The surface that the binder covered on its target, a segment of RNA polymerase from Actinomycetota, was built mainly from helices, with aromatic and small side chains lying among charged ones. The binder, an 86-residue minibinder, met it with strands and their connecting loops.

Target sequence: MVGRSGRQAEFTSFVQSSARYLSRTAYLLTGSQERADDLVQETLTRTYAAWHRVRPHEAIGYARRVLVNLSIDTHRRREPVPVEWSERADTHDAHARSDDADEVARMLATLTPKQRRIVVLRYFDDLTEAQTAECLGISVGTVKSACSRAFASLREQYAPITNGDQS

Starting binder sequence: MLLPRGTVMSLRELRERLPGADLDLDSIRGKRRYADATIYDAVVTYYDEDGTRYEFEITVVEPDDADDEDDIFVLVRGVTRYPPRR

Predicted structure:
């Protein structure tokens, strides 16, 4: 009589509540919908593998840490991606997503990977400086200085976006 | 609707949604341990009533303490569709 799918039902509920959030984070970190989907899929896979030790209220934090670690590992590895073999055309992928997220991802692509991760976690995932430092395994001071440099760089490269467009 | 990329379900649900589908045992790849589970990739082949062949790339997560197929997680990583030739 005990519910035999309690683990799966809990996880399904977590996926339903978190997938859009994780997908956005992954897209902002990678700038590529294909890579973002791969990161999210592996994140969910590993989160389920650890599900028995993850408290429900901590599940999003656990998944976020997994996603960030995967993004670092993938970036560091020189992977022979057969882009020409996959026949991926830059232009047709770009047409699938021409909204605010695409523009933000392009702006974030001008940052170093470390700066990008910090900005994404701090301002798009709404983590505190302390939470961001914990997630990345770095000091709060490093988070603060990286944010300051990232915004200085963005300010020099881009006019104030809200001032110029009223949109 | 067939199982688009990103669909998650239990292994039991996969069997229910794709009746008669064939898990290609020779397709099992990337078997590894993570936390207290075994993870592997595989391919499931399914023919619909029109003769269209589907190959679903899946990832399977088998927790060490899984009681049955309800506890085994499946993620659809991709799908390739091969319509019948004319």

Every structure and outcome here was predicted by computer, and no binding was measured. In the starting model, the binder's strands lay across target F11, T45, Y48 and A49, while its loops reached charged target residues such as R7, D38 and R53. Each trial applied several changes to the running best, which at first was the starting design.

Trial 1 combined M9F, R32L, D71P and L75A. Binder R32 had formed a salt bridge with target E42, and D71 a backbone hydrogen bond with target Y48, while L75 rested on target Q41 and M9 grazed target Q8. The variant scored far below the start. It could not be placed reliably on the target, perhaps because leucine cannot pair with a carboxylate and proline constrains the loop's backbone.

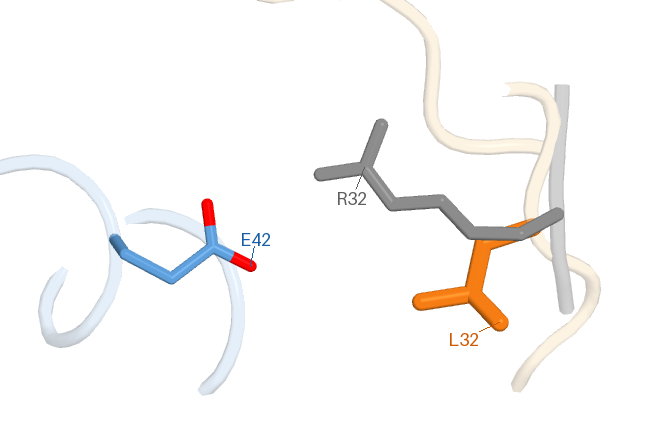
R32L near target E42, with the variant laid onto the earlier pose (old side chain gray, new one orange, target residues blue). Throughout, dashed lines are the polar contacts of just the one model drawn; the text counts only contacts that most of the models share.

In trial 2, Y34T replaced a ring that lay against target R46 and A49, and V76S a side chain that brushed target Q41. This design ranked far lower than the start, and its position was uncertain. Threonine probably covers too little of the surface that the ring occupied, though serine could also have weakened its own strand.

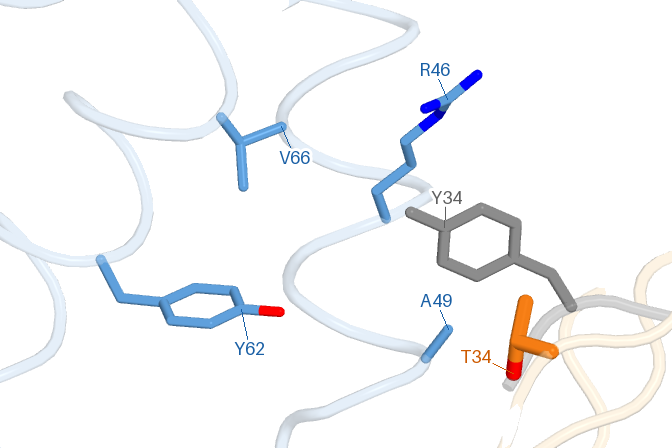
Y34T beside target R46, A49, Y62 and V66.

Trial 3 paired M9N, at the fringe of target Q8, with I39Y, where isoleucine had sat on target T45. By the score it was far inferior to the start. No dependable complex emerged; a tyrosine may be too bulky for the space over T45.

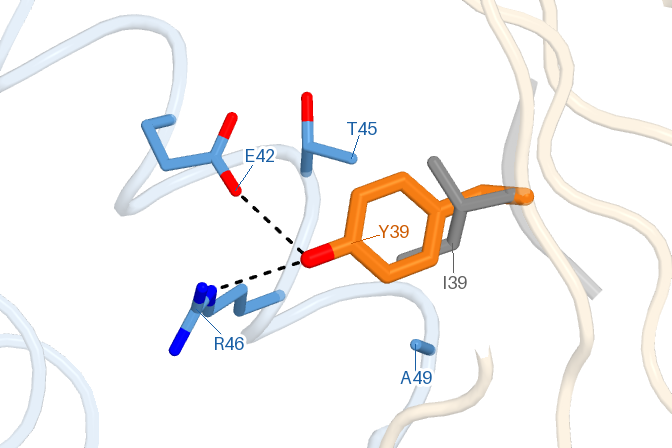
I39Y with target E42, T45, R46 and A49.

Trial 4 made F73N and L75I on one strand. The phenylalanine had nestled against target F11 and Y48, and the leucine against target Q41. The pair scored far below the start and left the binding mode unresolved. A small polar amide is plausibly a poor partner for those aromatic rings.

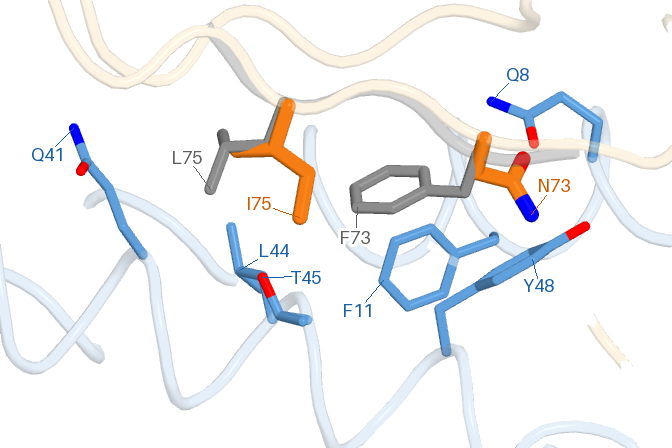
F73N and L75I, laid onto the earlier pose, near target F11, Q41 and Y48.

V61N, F73L, L75Y and R77H made up trial 5. Binder V61 had touched target T45, Y48 and A49, and F73 target F11 and Y48; L75 met target Q41, and R77 skimmed target Q41 and E42. The result ranked far lower than the start, with no trustworthy placement. Burying a polar asparagine in the middle of the interface is one likely cost.

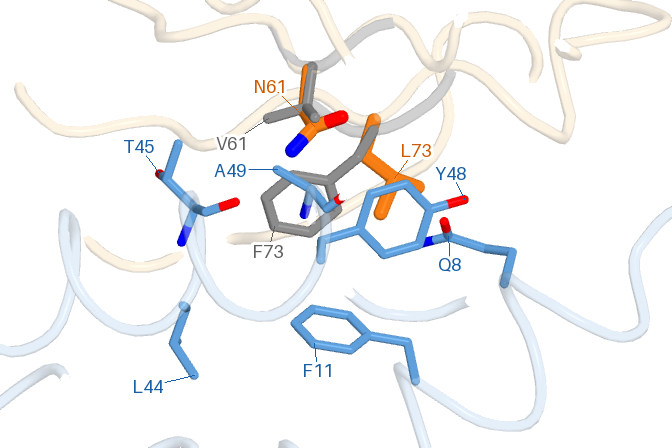
F73L and V61N, laid onto the earlier pose, near target F11, T45, Y48 and A49.

Trial 6 introduced Y34D and T38D. The tyrosine had leaned on target R46 and A49, whereas the threonine had no lasting partner. This variant scored below the start. Binder D34 still touched target R46 and formed a salt bridge with it, but lost A49, and binder D38 made no consistent contact. The charge pair apparently did not repay the loss of the ring, unless the cost lay in the second aspartate.

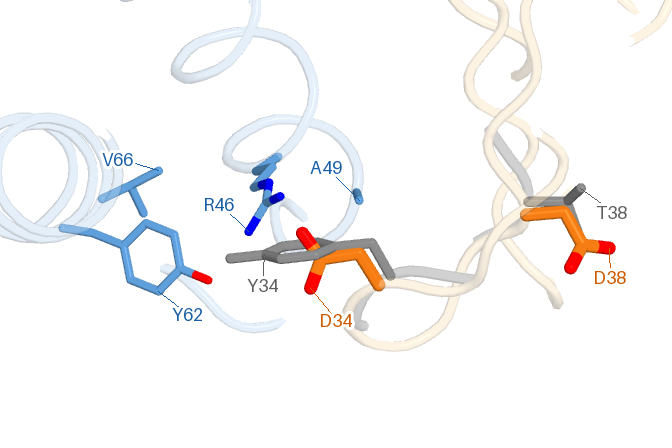
Y34D and T38D, with target R46, A49, Y62 and V66.

Trial 7 brought S10T, Y34W, D36W and D68E. Binder S10 had touched target Q8, Y34 had covered target R46 and A49, and D68 had no regular contact. Binder D36 had lain against target H52, hydrogen bonding to it, and paired with target R53. The design was far inferior to the start by the score. Its docking was uncertain, and the tryptophans may have crowded this edge while removing the aspartate's polar interactions.

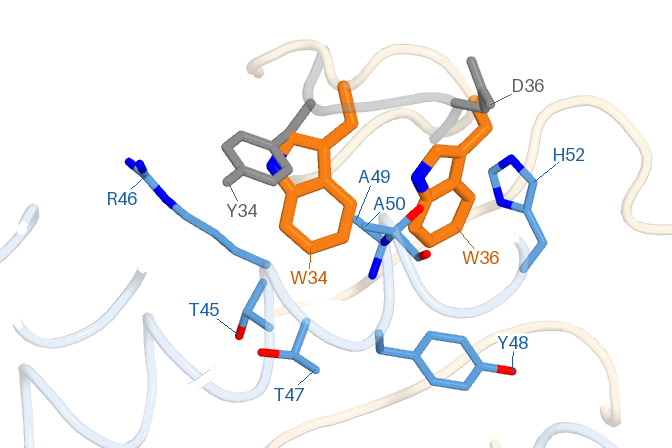
Y34W and D36W, laid onto the earlier pose, near target R46, A49, A50 and H52.

In trial 8, D24G altered a loop residue with no stable target contact, and F73L replaced the ring lying on target F11 and Y48. The variant scored above the start and became the running best, carrying both changes forward. Binder L73 kept both aromatic partners and also reached target Q8. Leucine may fit this hydrophobic patch more comfortably, although the glycine could have helped through the binder's fold. Evidently F73L could be tolerated, which points to its companions in trial 5.

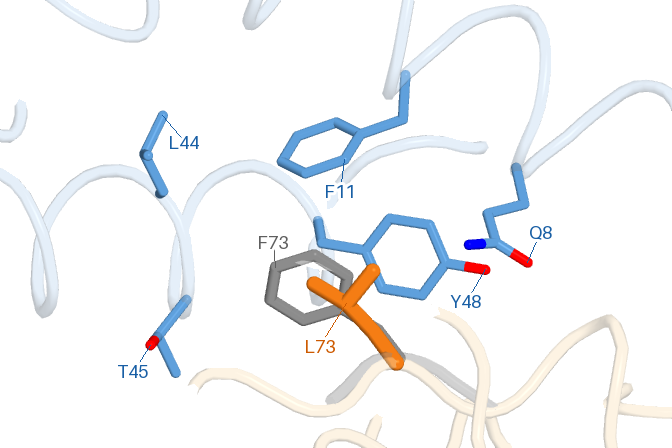
F73L among target Q8, F11, L44, T45 and Y48.

Trial 9 tried Y34V and L73V. In the running best, Y34 rested on target R46, and L73 on target Q8, F11 and Y48. The double valine ranked lower. Binder V73 held the same partners, but V34 only grazed target A49. Elsewhere, binder R5 gained a salt bridge to target D37 and V8 reached target V15, while A35 and L75 lost target A50 and Q41, and R32 neared the like charge of target R46. Losing the ring against R46 seems the simplest explanation.

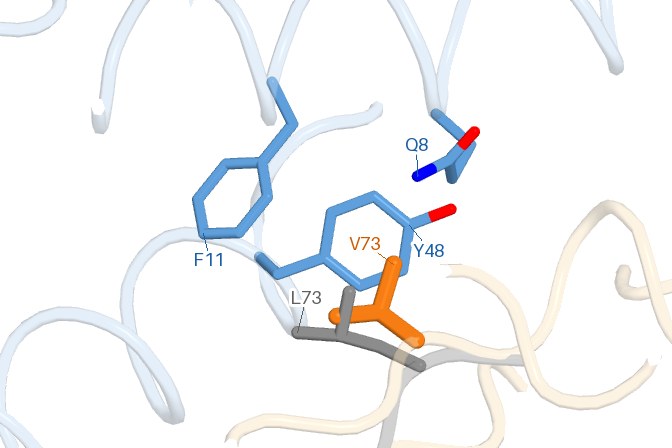
L73V with target Q8, F11 and Y48.

Trial 10 joined A37I to D68W. The alanine had sat against target A49, and the aspartate by now formed a salt bridge with target R4. The design scored far below the running best and gave no convincing arrangement. An alanine facing an alanine suggests a close approach with little room for isoleucine, and the missing charge may have added to the cost.

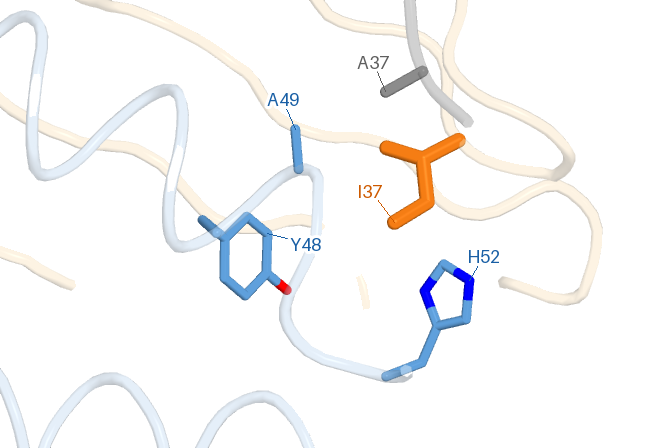
A37I beside target Y48, A49 and H52.

Trial 11 comprised V8K, E13L, A37K and P63Y. Binder V8 had contacted target F11, A37 target A49, and P63 target R7 and Y48; E13 had no persistent partner. It ranked far lower than the running best. The complex was too uncertain to read, but both lysines put charge where nonpolar contacts had been, which is probably unfavorable.

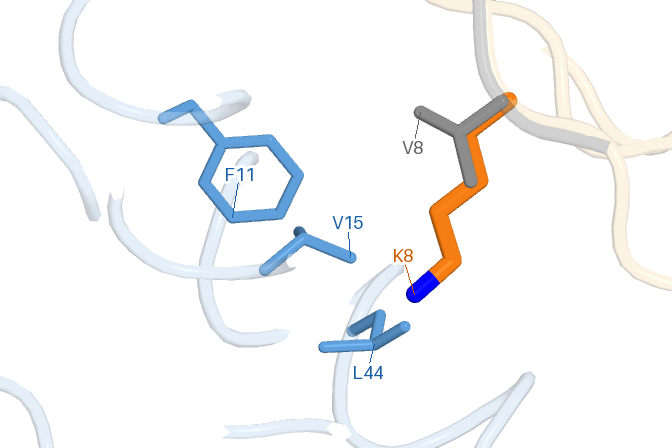
V8K, laid onto the earlier pose, near target F11, V15 and L44.

In trial 12, D36A removed the carboxylate that engaged target H52 and R53, and D68L the one paired with target R4. By the score, this was far inferior to the running best. Binder A36 merely brushed target A49 and H52, and L68 found no lasting partner, although V76 gained a backbone hydrogen bond to target Q41. The acidic loops therefore seem to matter, though the two losses could not be separated.

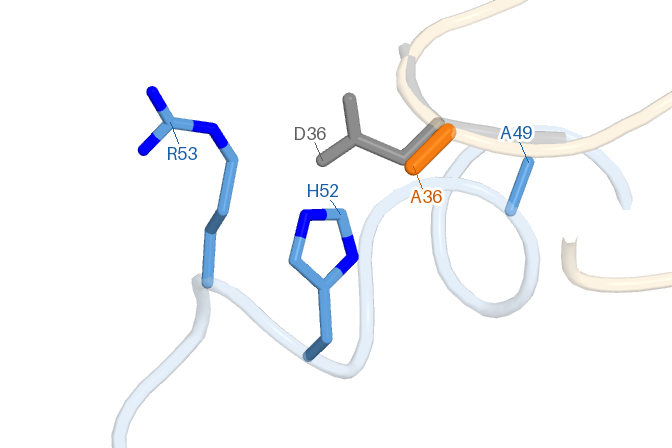
D36A with target A49, H52 and R53.

Trial 13 made T7S, V8F, Y34F and D67E. Binder V8 had touched target F11 and Y34 target R46, while neither T7 nor D67 held a contact. The variant ranked higher, and all four changes passed into the new running best. Binder F8 spread across target F11, T12 and V15, F34 stayed on target R46, and S7 and E67 remained unengaged. Binder L75 lost target Q41, and R32 sat close to the like charge of target R46. The broader hydrophobic contact at position 8 is the likeliest gain, but it was not tested alone.

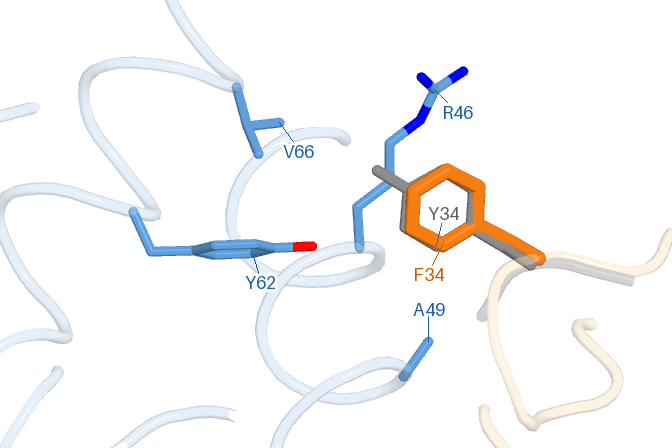
Y34F beside target R46, A49, Y62 and V66.

Trial 14 combined R5D, I39Y, E67W and R77F. Binder R5 had formed salt bridges with target D37 and D38, I39 lay on target T45, R77 just reached target Q41, and E67 had no fixed partner. The design scored far below the running best, without a credible placement. An aspartate facing the acidic patch would be expected to repel it, and I39Y had also been part of the large drop in trial 3.

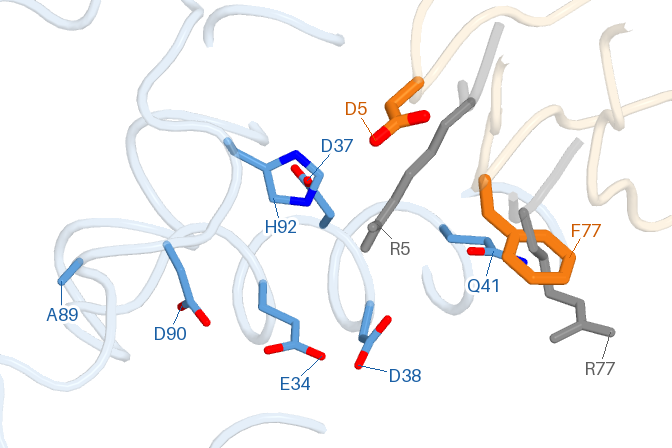
R5D and R77F near target E34, D37, D38 and Q41.

Trial 15 introduced M1L, G6L, F34D and D70L. Binder M1 had no regular contact, G6 skimmed target Q41, F34 lay on target R46, and D70 made a backbone hydrogen bond with target Q8. The variant was inferior to the running best by the score. The binder shifted, bringing L6 against target Q41 and A35 against target A49, while L70 only grazed target Q8 and L1 stayed unengaged. Binder D34 touched target R46 without a salt bridge. As in trial 6, aspartate seemed a poor substitute for the ring, though the shift blurs the cause.

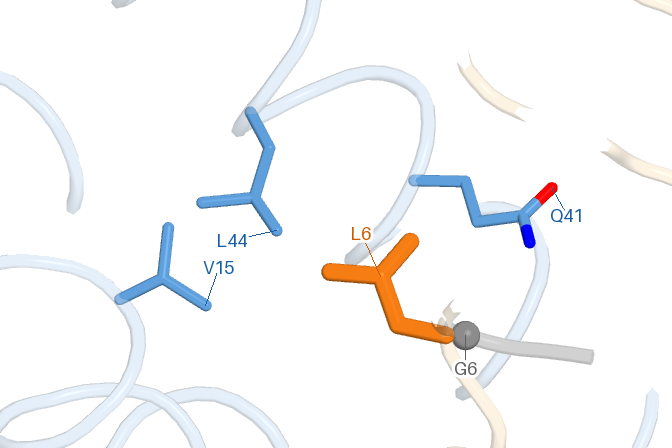
G6L with target V15, Q41 and L44.

Trial 16 paired F8Y with A35L. The phenylalanine had covered target F11, T12 and V15, and the alanine had met target A50. This design ranked lower than the running best. Binder Y8 kept T12 and V15 but lost F11. Binder L35 touched target A50 and R53, F34 gained target A49, and R32 no longer crowded target R46. Those apparent gains do not explain the result; the added hydroxyl may have drawn the ring away from F11.

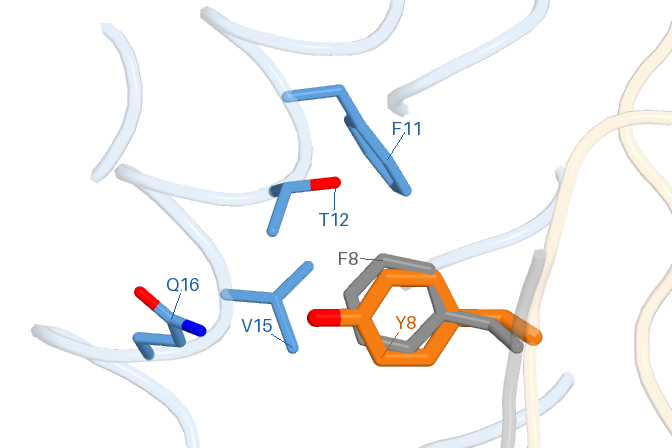
F8Y among target F11, T12, V15 and Q16.

The best design overall came from trial 13 and ranked far higher than the start, with a confidently predicted interface. It carried T7S, V8F, D24G, Y34F, D67E and F73L.

Final binder sequence: MLLPRGSFMSLRELRERLPGADLGLDSIRGKRRFADATIYDAVVTYYDEDGTRYEFEITVVEPDDAEDEDDILVLVRGVTRYPPRR

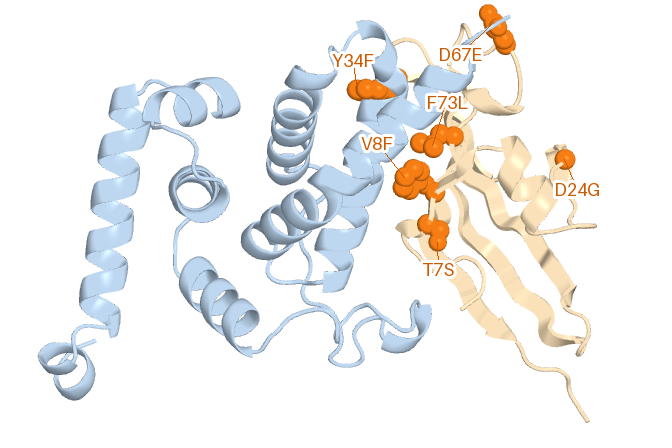
The whole final complex, with the target pale blue, the binder pale orange and the side chains that differ from the start as orange spheres.

For this target, the predictions favor a closely fitted hydrophobic center. That means phenylalanine at binder position 8 over target F11, T12 and V15, leucine at 73 against target F11 and Y48, and phenylalanine or tyrosine at 34 along target R46. Between them, the compact nonpolar binder residues A37, I39, V61 and P63 cover target T45, Y48 and A49.

Around that center, they favor complementary charges: binder R5 with target D37 and D38, R32 with target E42, D36 with target H52 and R53, and D65 with target R7. Binder D70, D71 and V76 add backbone hydrogen bonds to target Q8, Y48 and Q41, respectively.

Because the changes always came in groups, each preference is an inference. With that caution, the predictions argue against polar side chains at binder positions 8, 61 and 73, extra bulk at 37 and 39, a small residue or tryptophan at 34, and removing or reversing the charges that pair with the rim of the site.